Mutations in a minibinder against a bacterial beta helix

The surface that the binder covers is a stretch of beta strands and adjoining loops on a right-handed beta helix region from Bradyrhizobium erythrophlei. The strands present both hydrophobic side chains and polar amides, while several of the loops are rich in glycine and leave their backbone accessible. The binder is a helical protein of 70 residues. Every structure and every outcome described here is a computational prediction, not a measurement.

Target sequence: MLINSIFSSGAVTNSIVVQSGGGLRIVNNKINHNQQGNGIAILPNVVTTQAISPFFIQNNSIEGCVIGILFQRPAGVTEQVGNVLITGNEIIGNNIAINMQNSGTNPTVPWILGGVINGNFIYAGSGGFGMNIGGATGFNIVGNQLNGPGSTGLFVDGTSTSLIGQFGNNKGASVT

Starting binder sequence: SEERRKRLAEIFGFSEEEVEDIIERILSVLQGRYTVEELQNLSDEERKAVQKKLLKNGITVEEIVLVMPA

Co-folded model of the target and the binder:
């Protein structure tokens, strides 16, 4: 559990790194990076049939990161992520607010398995991206505000499946 | 700036050769209509249109941010 913490450093690539475990909670933290790193990075690094599940990212303030919330795994890694709840976060001034990458051993098979992205306030920089959703399946993406002059709100690549509500009730979203 | 692009390349894990390849591919998709400097100064409407064209042509979100950071 990581709660009520303040992260403000340009020296590190990622403020918070999650590589394995379950029942993880990242709640009510403040992250400010002055565009020099990522906020919360979910970086599975093991060969296993297990998943990081359940996983909560709730009520955080994530400002000025290159990537606000990153999901990525290297080739050869098989650990997955499931029951992901990304709720009530304020994610402002990022180049990419939420970035779910189609990465790992088989990049054509989803590895981010099910969850909810709702109630987030996202204001990307001009020309920034609100959400890039790759490698994901079974997500309900609703009730988010995706603002920013010149920003792309929601991009879903062809490696994500079974996305519910992604086109409705997300204010400011633009789908490609 | 080049300093910002170097840091972004470190964060995204791109080598110097990969950065040069990414820039060439982006300029090629855009048919030589823009320089890298011009891409930094687009209006919001132009930026959206360029980003959409790049995405349709297989340029990733990270590659776009590398060349056209927010």
């Amino acid at each position: 559990m990581l709660i009520n913490s303040i992260f403000s450093s340009g020296a590190v690539t990622n403020s918070i790194v999650v590589q394995s475990g379950g029942g993880l909670r990242i709640v009510n933290n403040k992250i400010n990076h002055n565009q020099q790193g990522n906020g919360i990075a979910i970086l599975p690094n093991v060969v296993t049939t297990q998943a990081i599940s359940p996983f909560f990212i709730q009520n955080n303030s994530i400002e000025g990161c290159v990537i606000g919330i990153l999901f990525q795994r290297p080739a050869g890694v098989t650990e997955q992520v499931g029951n992901v709840l990304i709720t009530g976060n304020e994610i402002i001034g990022n180049n990419i607010a939420i970035n779910m990458q189609n990465s790992g051993t088989n990049p054509t098979v989803p590895w981010i398995l099910g969850g909810v992205i709702n109630g987030n306030f996202i204001y990307a920089g001009s020309g920034g991206f609100g959400m890039n959703i790759g490698g994901a399946t079974g997500f309900n993406i609703v009730g988010n505000q995706l603002n920013g002059p010149g920003s792309t709100g929601l991009f879903v690549d062809g490696t994500s499946t079974s996305l519910i509500g992604q086109f409705g009730n997300n204010k400011g979203a633009s789908v490609t | 700036s080049e300093e910002r692009r170097k840091r972004l390349a470190e964060i995204f894990g791109f080598s110097e050769e990969e950065v040069e390849d990414i820039i060439e591919r982006i300029l090629s998709v855009l048919q030589g209509r823009y320089t890298v400097e011009e891409l930094q100064n687009l209006s919001d409407e132009e930026r959206k249109a360029v980003q959409k064209k790049l995405l349709k042509n297989g340029i990733t979100v990270e590659e776009i941010v590398l060349v056209m950071p927010a």

In the starting model, the binder's first helix lies against target Q36, V66 and I67. Its fourth helix runs past target S126, G127 and G150 and reaches F129 and F155, and its fifth covers target N95, I96 and F129 beside the polar N99, Q101 and N132. Each trial makes one mutation in the working design, the best binder so far, and is judged against it.

In the first trial, Q51M, the predicted affinity of the binder for the target decreases sharply. Q51, in the fourth helix, hydrogen-bonds to the backbone of target G127 and rests against G127 and F129. Methionine is of similar length but lacks the amide, so the loss of that bond is a likely cause, although the variant yields no reliable complex to inspect.

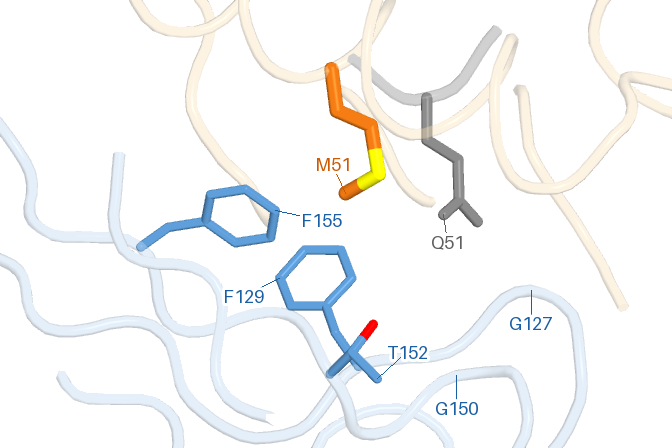
Q51M beside target G127, F129 and T152, with the old side chain in gray, the new one in orange and the target's residues in blue. Throughout, dashed lines are the polar contacts of just the one model drawn; the text follows the consensus of the predictions, so the two can differ.

K48N leaves predicted binding essentially unchanged. K48, also in the fourth helix, lies against target G150, whereas the shorter asparagine only grazes G150 and S151. Binder A70 picks up a contact with target G127. The lysine seems to contribute little, and the working design stays as it is.

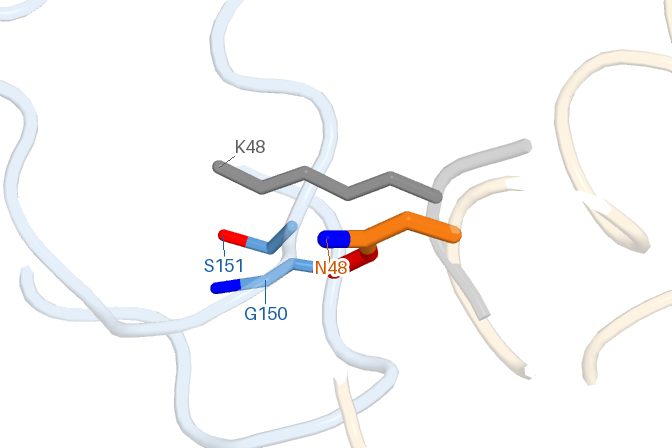
K48N with target G150 and S151.

The modelled interaction between the target and the I11Y variant suffers severely. I11, in the first helix, sits against target Q36 and V66. With tyrosine the binder cannot be placed with any certainty, perhaps because the long, rigid ring does not fit the space that isoleucine fills.

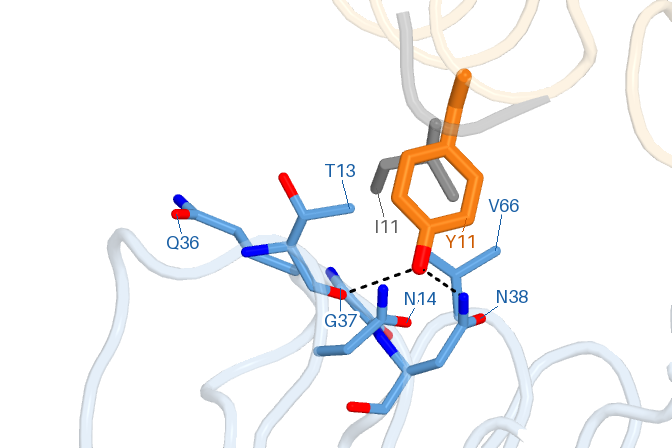
I11Y near target Q36, N38 and V66.

Following A70L, computed affinity falls steeply. A70, the binder's C-terminal residue, touches target N95 and hydrogen-bonds to it through its own backbone. Leucine could in principle keep that bond, yet no dependable binding arrangement emerges. Its bulk may be to blame, but the contacts do not settle the matter.

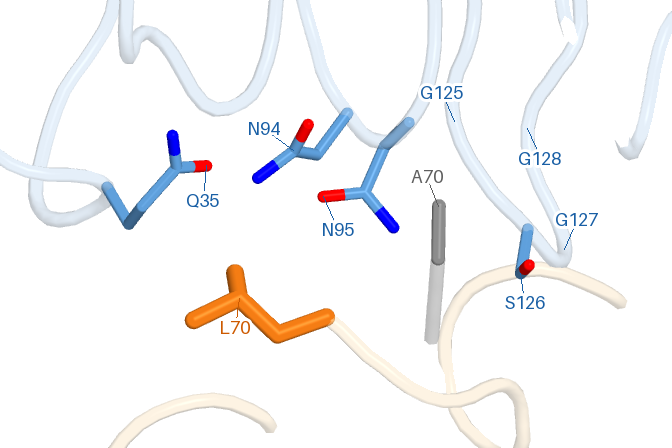
A70L near target N95, S126 and G127.

I64E greatly weakens predicted binding. I64, in the fifth helix, lies on the aromatic ring of target F129, and the glutamate variant has no well-defined position on the target. Replacing a hydrophobic contact with a charge that is costly to remove from water would account for this.

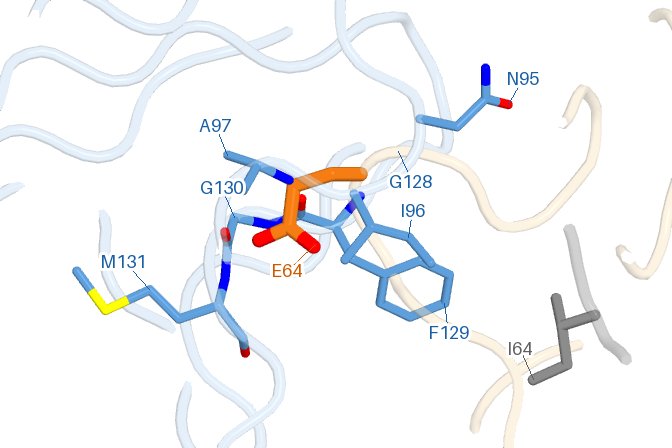
I64E laid onto the earlier design's pose, with target I96 and F129.

With V65I, the predicted interaction benefits. The neighbouring V65 contacts target N95, I96 and F129, and isoleucine keeps the same partners, while binder L55 now also reaches F129. The added methylene group probably fills this largely hydrophobic patch better while preserving the branched shape of valine. V65I is carried forward into the working design.

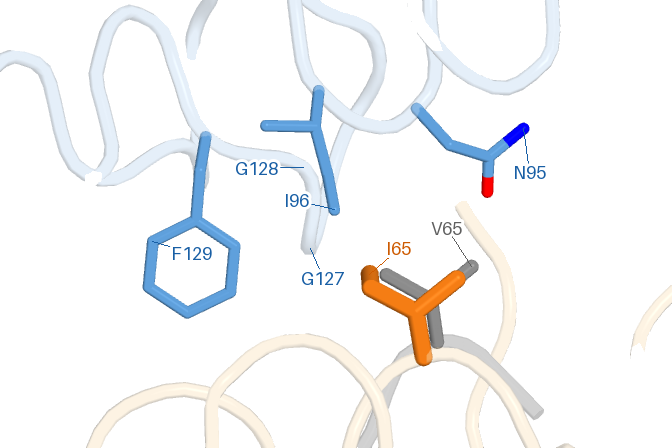
V65I against target N95, I96 and F129.

Expected affinity drops markedly after Q51Y. The glutamine's bond to the backbone of target G127 is again at stake, and again no credible complex is obtained. Tyrosine can donate a hydrogen bond, but from the far end of a bulky ring. Together with Q51M, this suggests that the position needs a polar group with the reach and shape of glutamine.

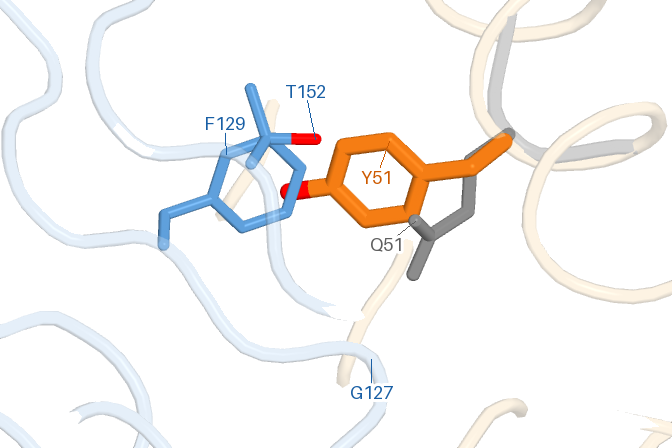
Q51Y laid onto the earlier design's pose, with target G127, F129 and T152.

F12Y weakens modelled binding by a wide margin. F12, in the first helix, rests on target V66 and I67, and tyrosine retains both, so the contacts alone do not explain the loss. One possibility is that the added hydroxyl is poorly accommodated beside these aliphatic side chains.

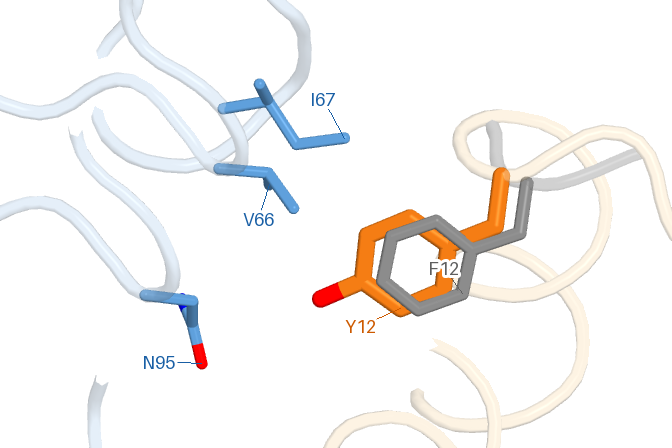
F12Y with target V66, I67 and N95.

The predicted interaction is practically unaffected by P69N. In the binder's C-terminal loop, P69 only brushes target N95, whereas asparagine hydrogen-bonds to the backbone of target S126. Binder R47 gains a bond to S126, and binder R4 one to the backbone of target Q35, but A70 loses its hold on N95. These changes appear to cancel, and the mutation is not kept.

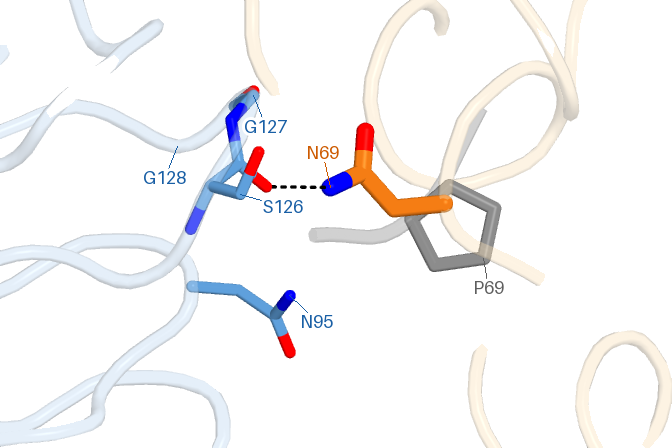
P69N among target N95, S126 and G127.

After R7Q, computed affinity decreases. R7, in the first helix, hydrogen-bonds to the backbone of target Q36. The shorter, neutral glutamine instead touches target V12, as do binder E10 and I11. Binder R4 bonds to the backbone of target Q35, and binder K48 leaves target G150. The new contacts apparently do not make up for those given up.

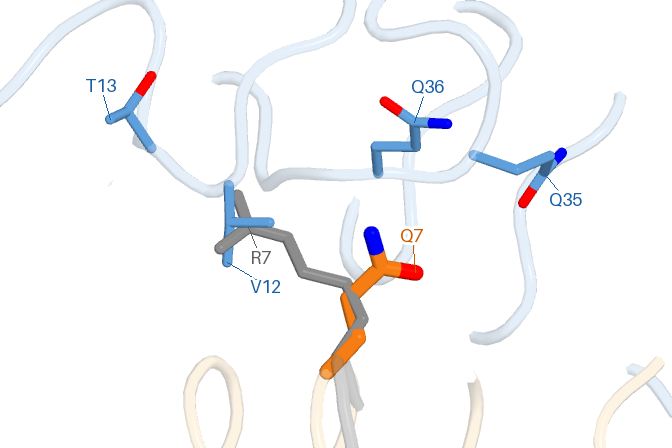
R7Q near target V12, Q35 and Q36.

E62Q leaves predicted binding much as it was. E62, in the fifth helix, hydrogen-bonds to target N99 and Q101. Glutamine gives up N99 but still bonds to and lies against Q101, and binder I11 picks up a contact with target Q36. The negative charge thus seems dispensable, which is reasonable opposite neutral amides. The working design retains E62.

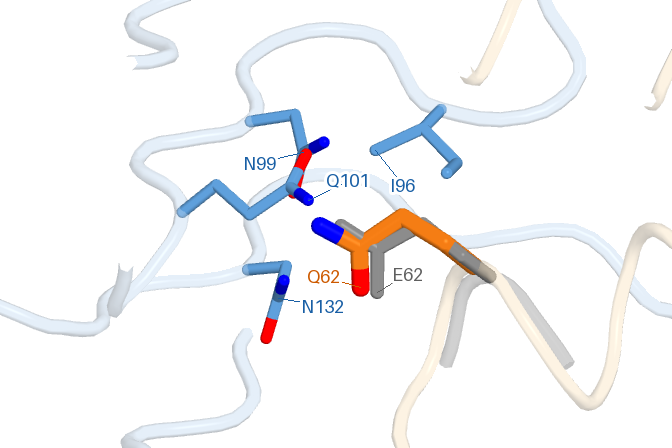
E62Q facing target N99, Q101 and N132.

The modelled interaction of the E62P variant suffers heavily, and no trustworthy complex is found. Proline cannot form the side-chain bonds to target N99 and Q101, and it may also distort the fifth helix. Since glutamine is tolerated, the cause is more likely lost hydrogen bonding or altered backbone geometry than lost charge.

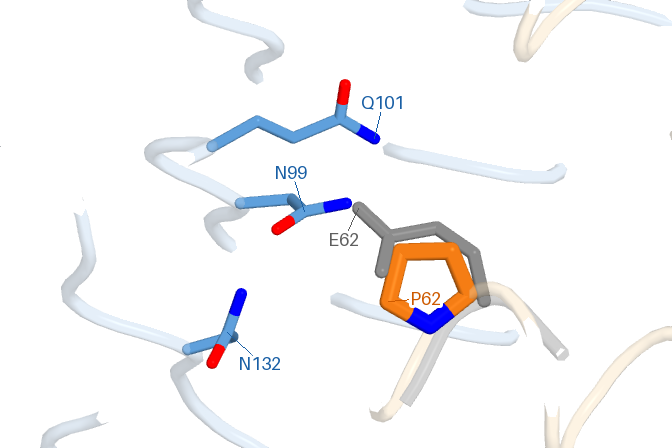
E62P facing target N99, Q101 and N132.

With D44R, expected affinity declines. D44, in the fourth helix, hydrogen-bonds to target S126 and touches G150. Arginine does neither and lies against target P149 instead, while binder Q51 loses contact with target F129. A short hydrogen-bond acceptor appears to suit the serine better than a long, positively charged side chain does.

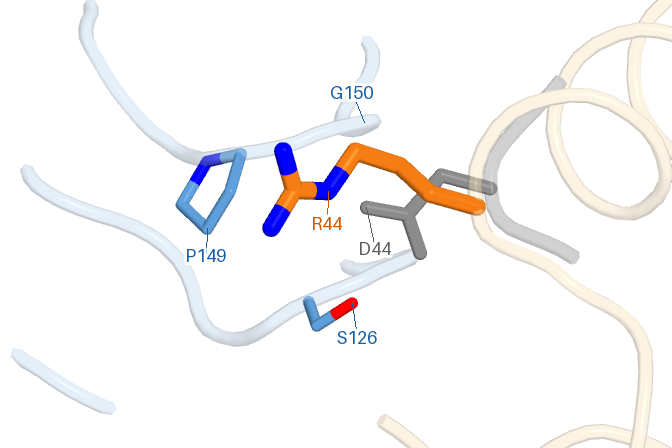
D44R with target S126, P149 and G150.

R47I strengthens predicted binding. R47, one turn further along the fourth helix, hydrogen-bonds to the backbone of target S126 and touches G127. Isoleucine forgoes the bond but fits against S126, G127 and G150. Binder Q51 gains a bond to the backbone of target G128, D44 reaches target P149, and the backbone of binder I11 bonds to target Q72. In exchange, binder R7, F12 and L55 lose their contacts with target Q36, V66 and F129, respectively. A compact hydrophobic side chain plausibly lets the helix settle closer to the glycine-rich loops. R47I joins V65I in the working design.

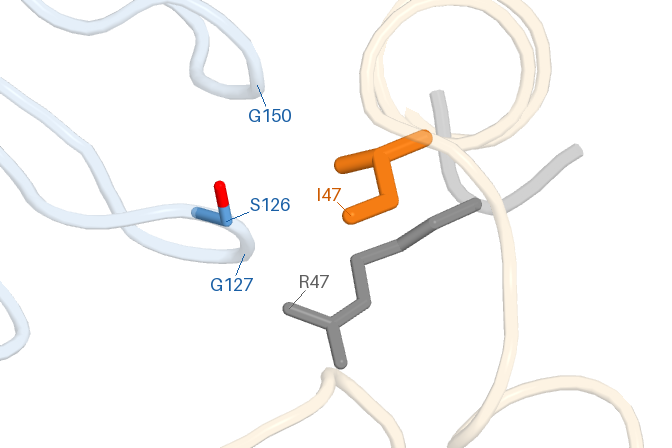
R47I against target S126, G127 and G150.

I47F is predicted to impair the interaction severely. The isoleucine's fit against target S126, G127 and G150 gives way to a binder with no convincing placement. Hydrophobicity alone is evidently insufficient. A broad ring may be unable to enter the space, or to bend away from it as the flexible arginine could.

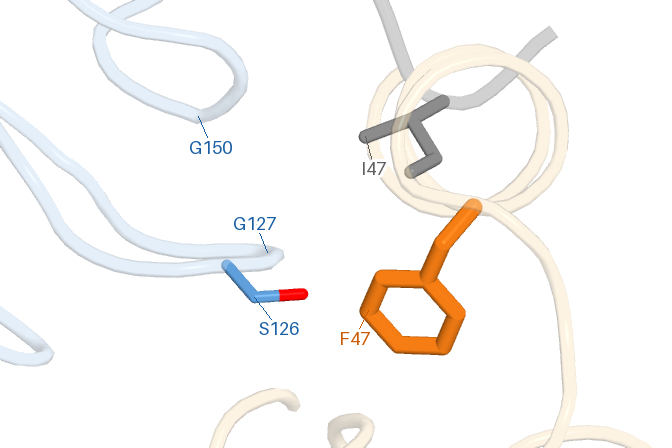
I47F with target S126, G127 and G150.

Following M68N, computed affinity decreases substantially. M68, in the C-terminal loop, lies against target G127. Asparagine keeps that contact and adds a hydrogen bond to the glycine's backbone, and binder Q51 also comes to touch G127. However, binder I47 loses its contacts with target S126, G127 and G150, which probably costs more than the new bond returns.

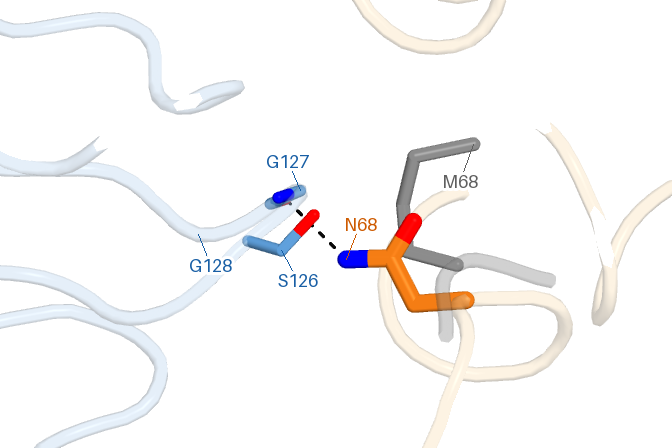
M68N beside target S126, G127 and G128.

The best design overall carries R47I+V65I. Its predicted binding is far better than that of the starting binder, and its interface is modelled with confidence.

Final binder sequence: SEERRKRLAEIFGFSEEEVEDIIERILSVLQGRYTVEELQNLSDEEIKAVQKKLLKNGITVEEIILVMPA

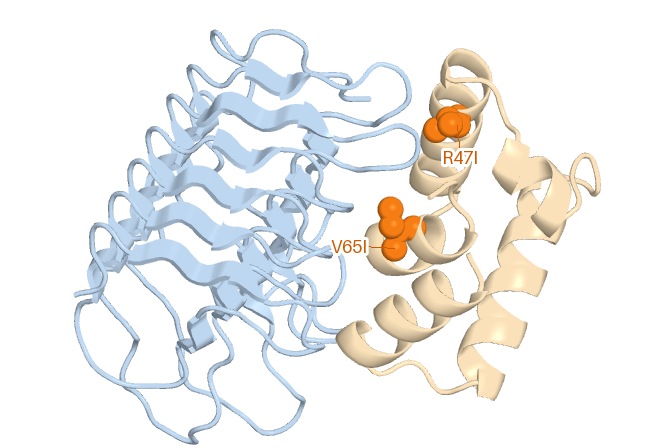
The final complex, with the target in pale blue, the binder in pale orange and the side chains that differ from the start as orange spheres.

The predictions favor a binder that covers target F129 and its neighbours with aliphatic side chains. Binder I64 and I65 carry this patch, with V61 alongside and L55 on target F155. Against the glycine-rich loops, they favor a compact, branched I47 and a glutamine at position 51, which in the final model bonds to the backbone of target G127 and G128 and to T152. Nearby, binder D44 supplies an acceptor for target S126, and methionine is preferred to asparagine at position 68. Position 62 is best served by a hydrogen-bonding side chain, charged or neutral, facing the target's amides. In the first helix, the predictions favor I11 and F12 over target V66 and I67, and arginine over glutamine at position 7, although its bond to Q36 is absent from the final model. Positions 48 and 69 tolerate asparagine.

The changes to avoid, on these predictions, are aromatic rings at binder positions 11, 47 and 51, a hydroxyl on F12, a negative charge at 64, proline at 62, arginine at 44, leucine at 70 and loss of the amide at 51. A new hydrogen bond is not favored in itself, particularly when it comes at the expense of close packing against the target's loops.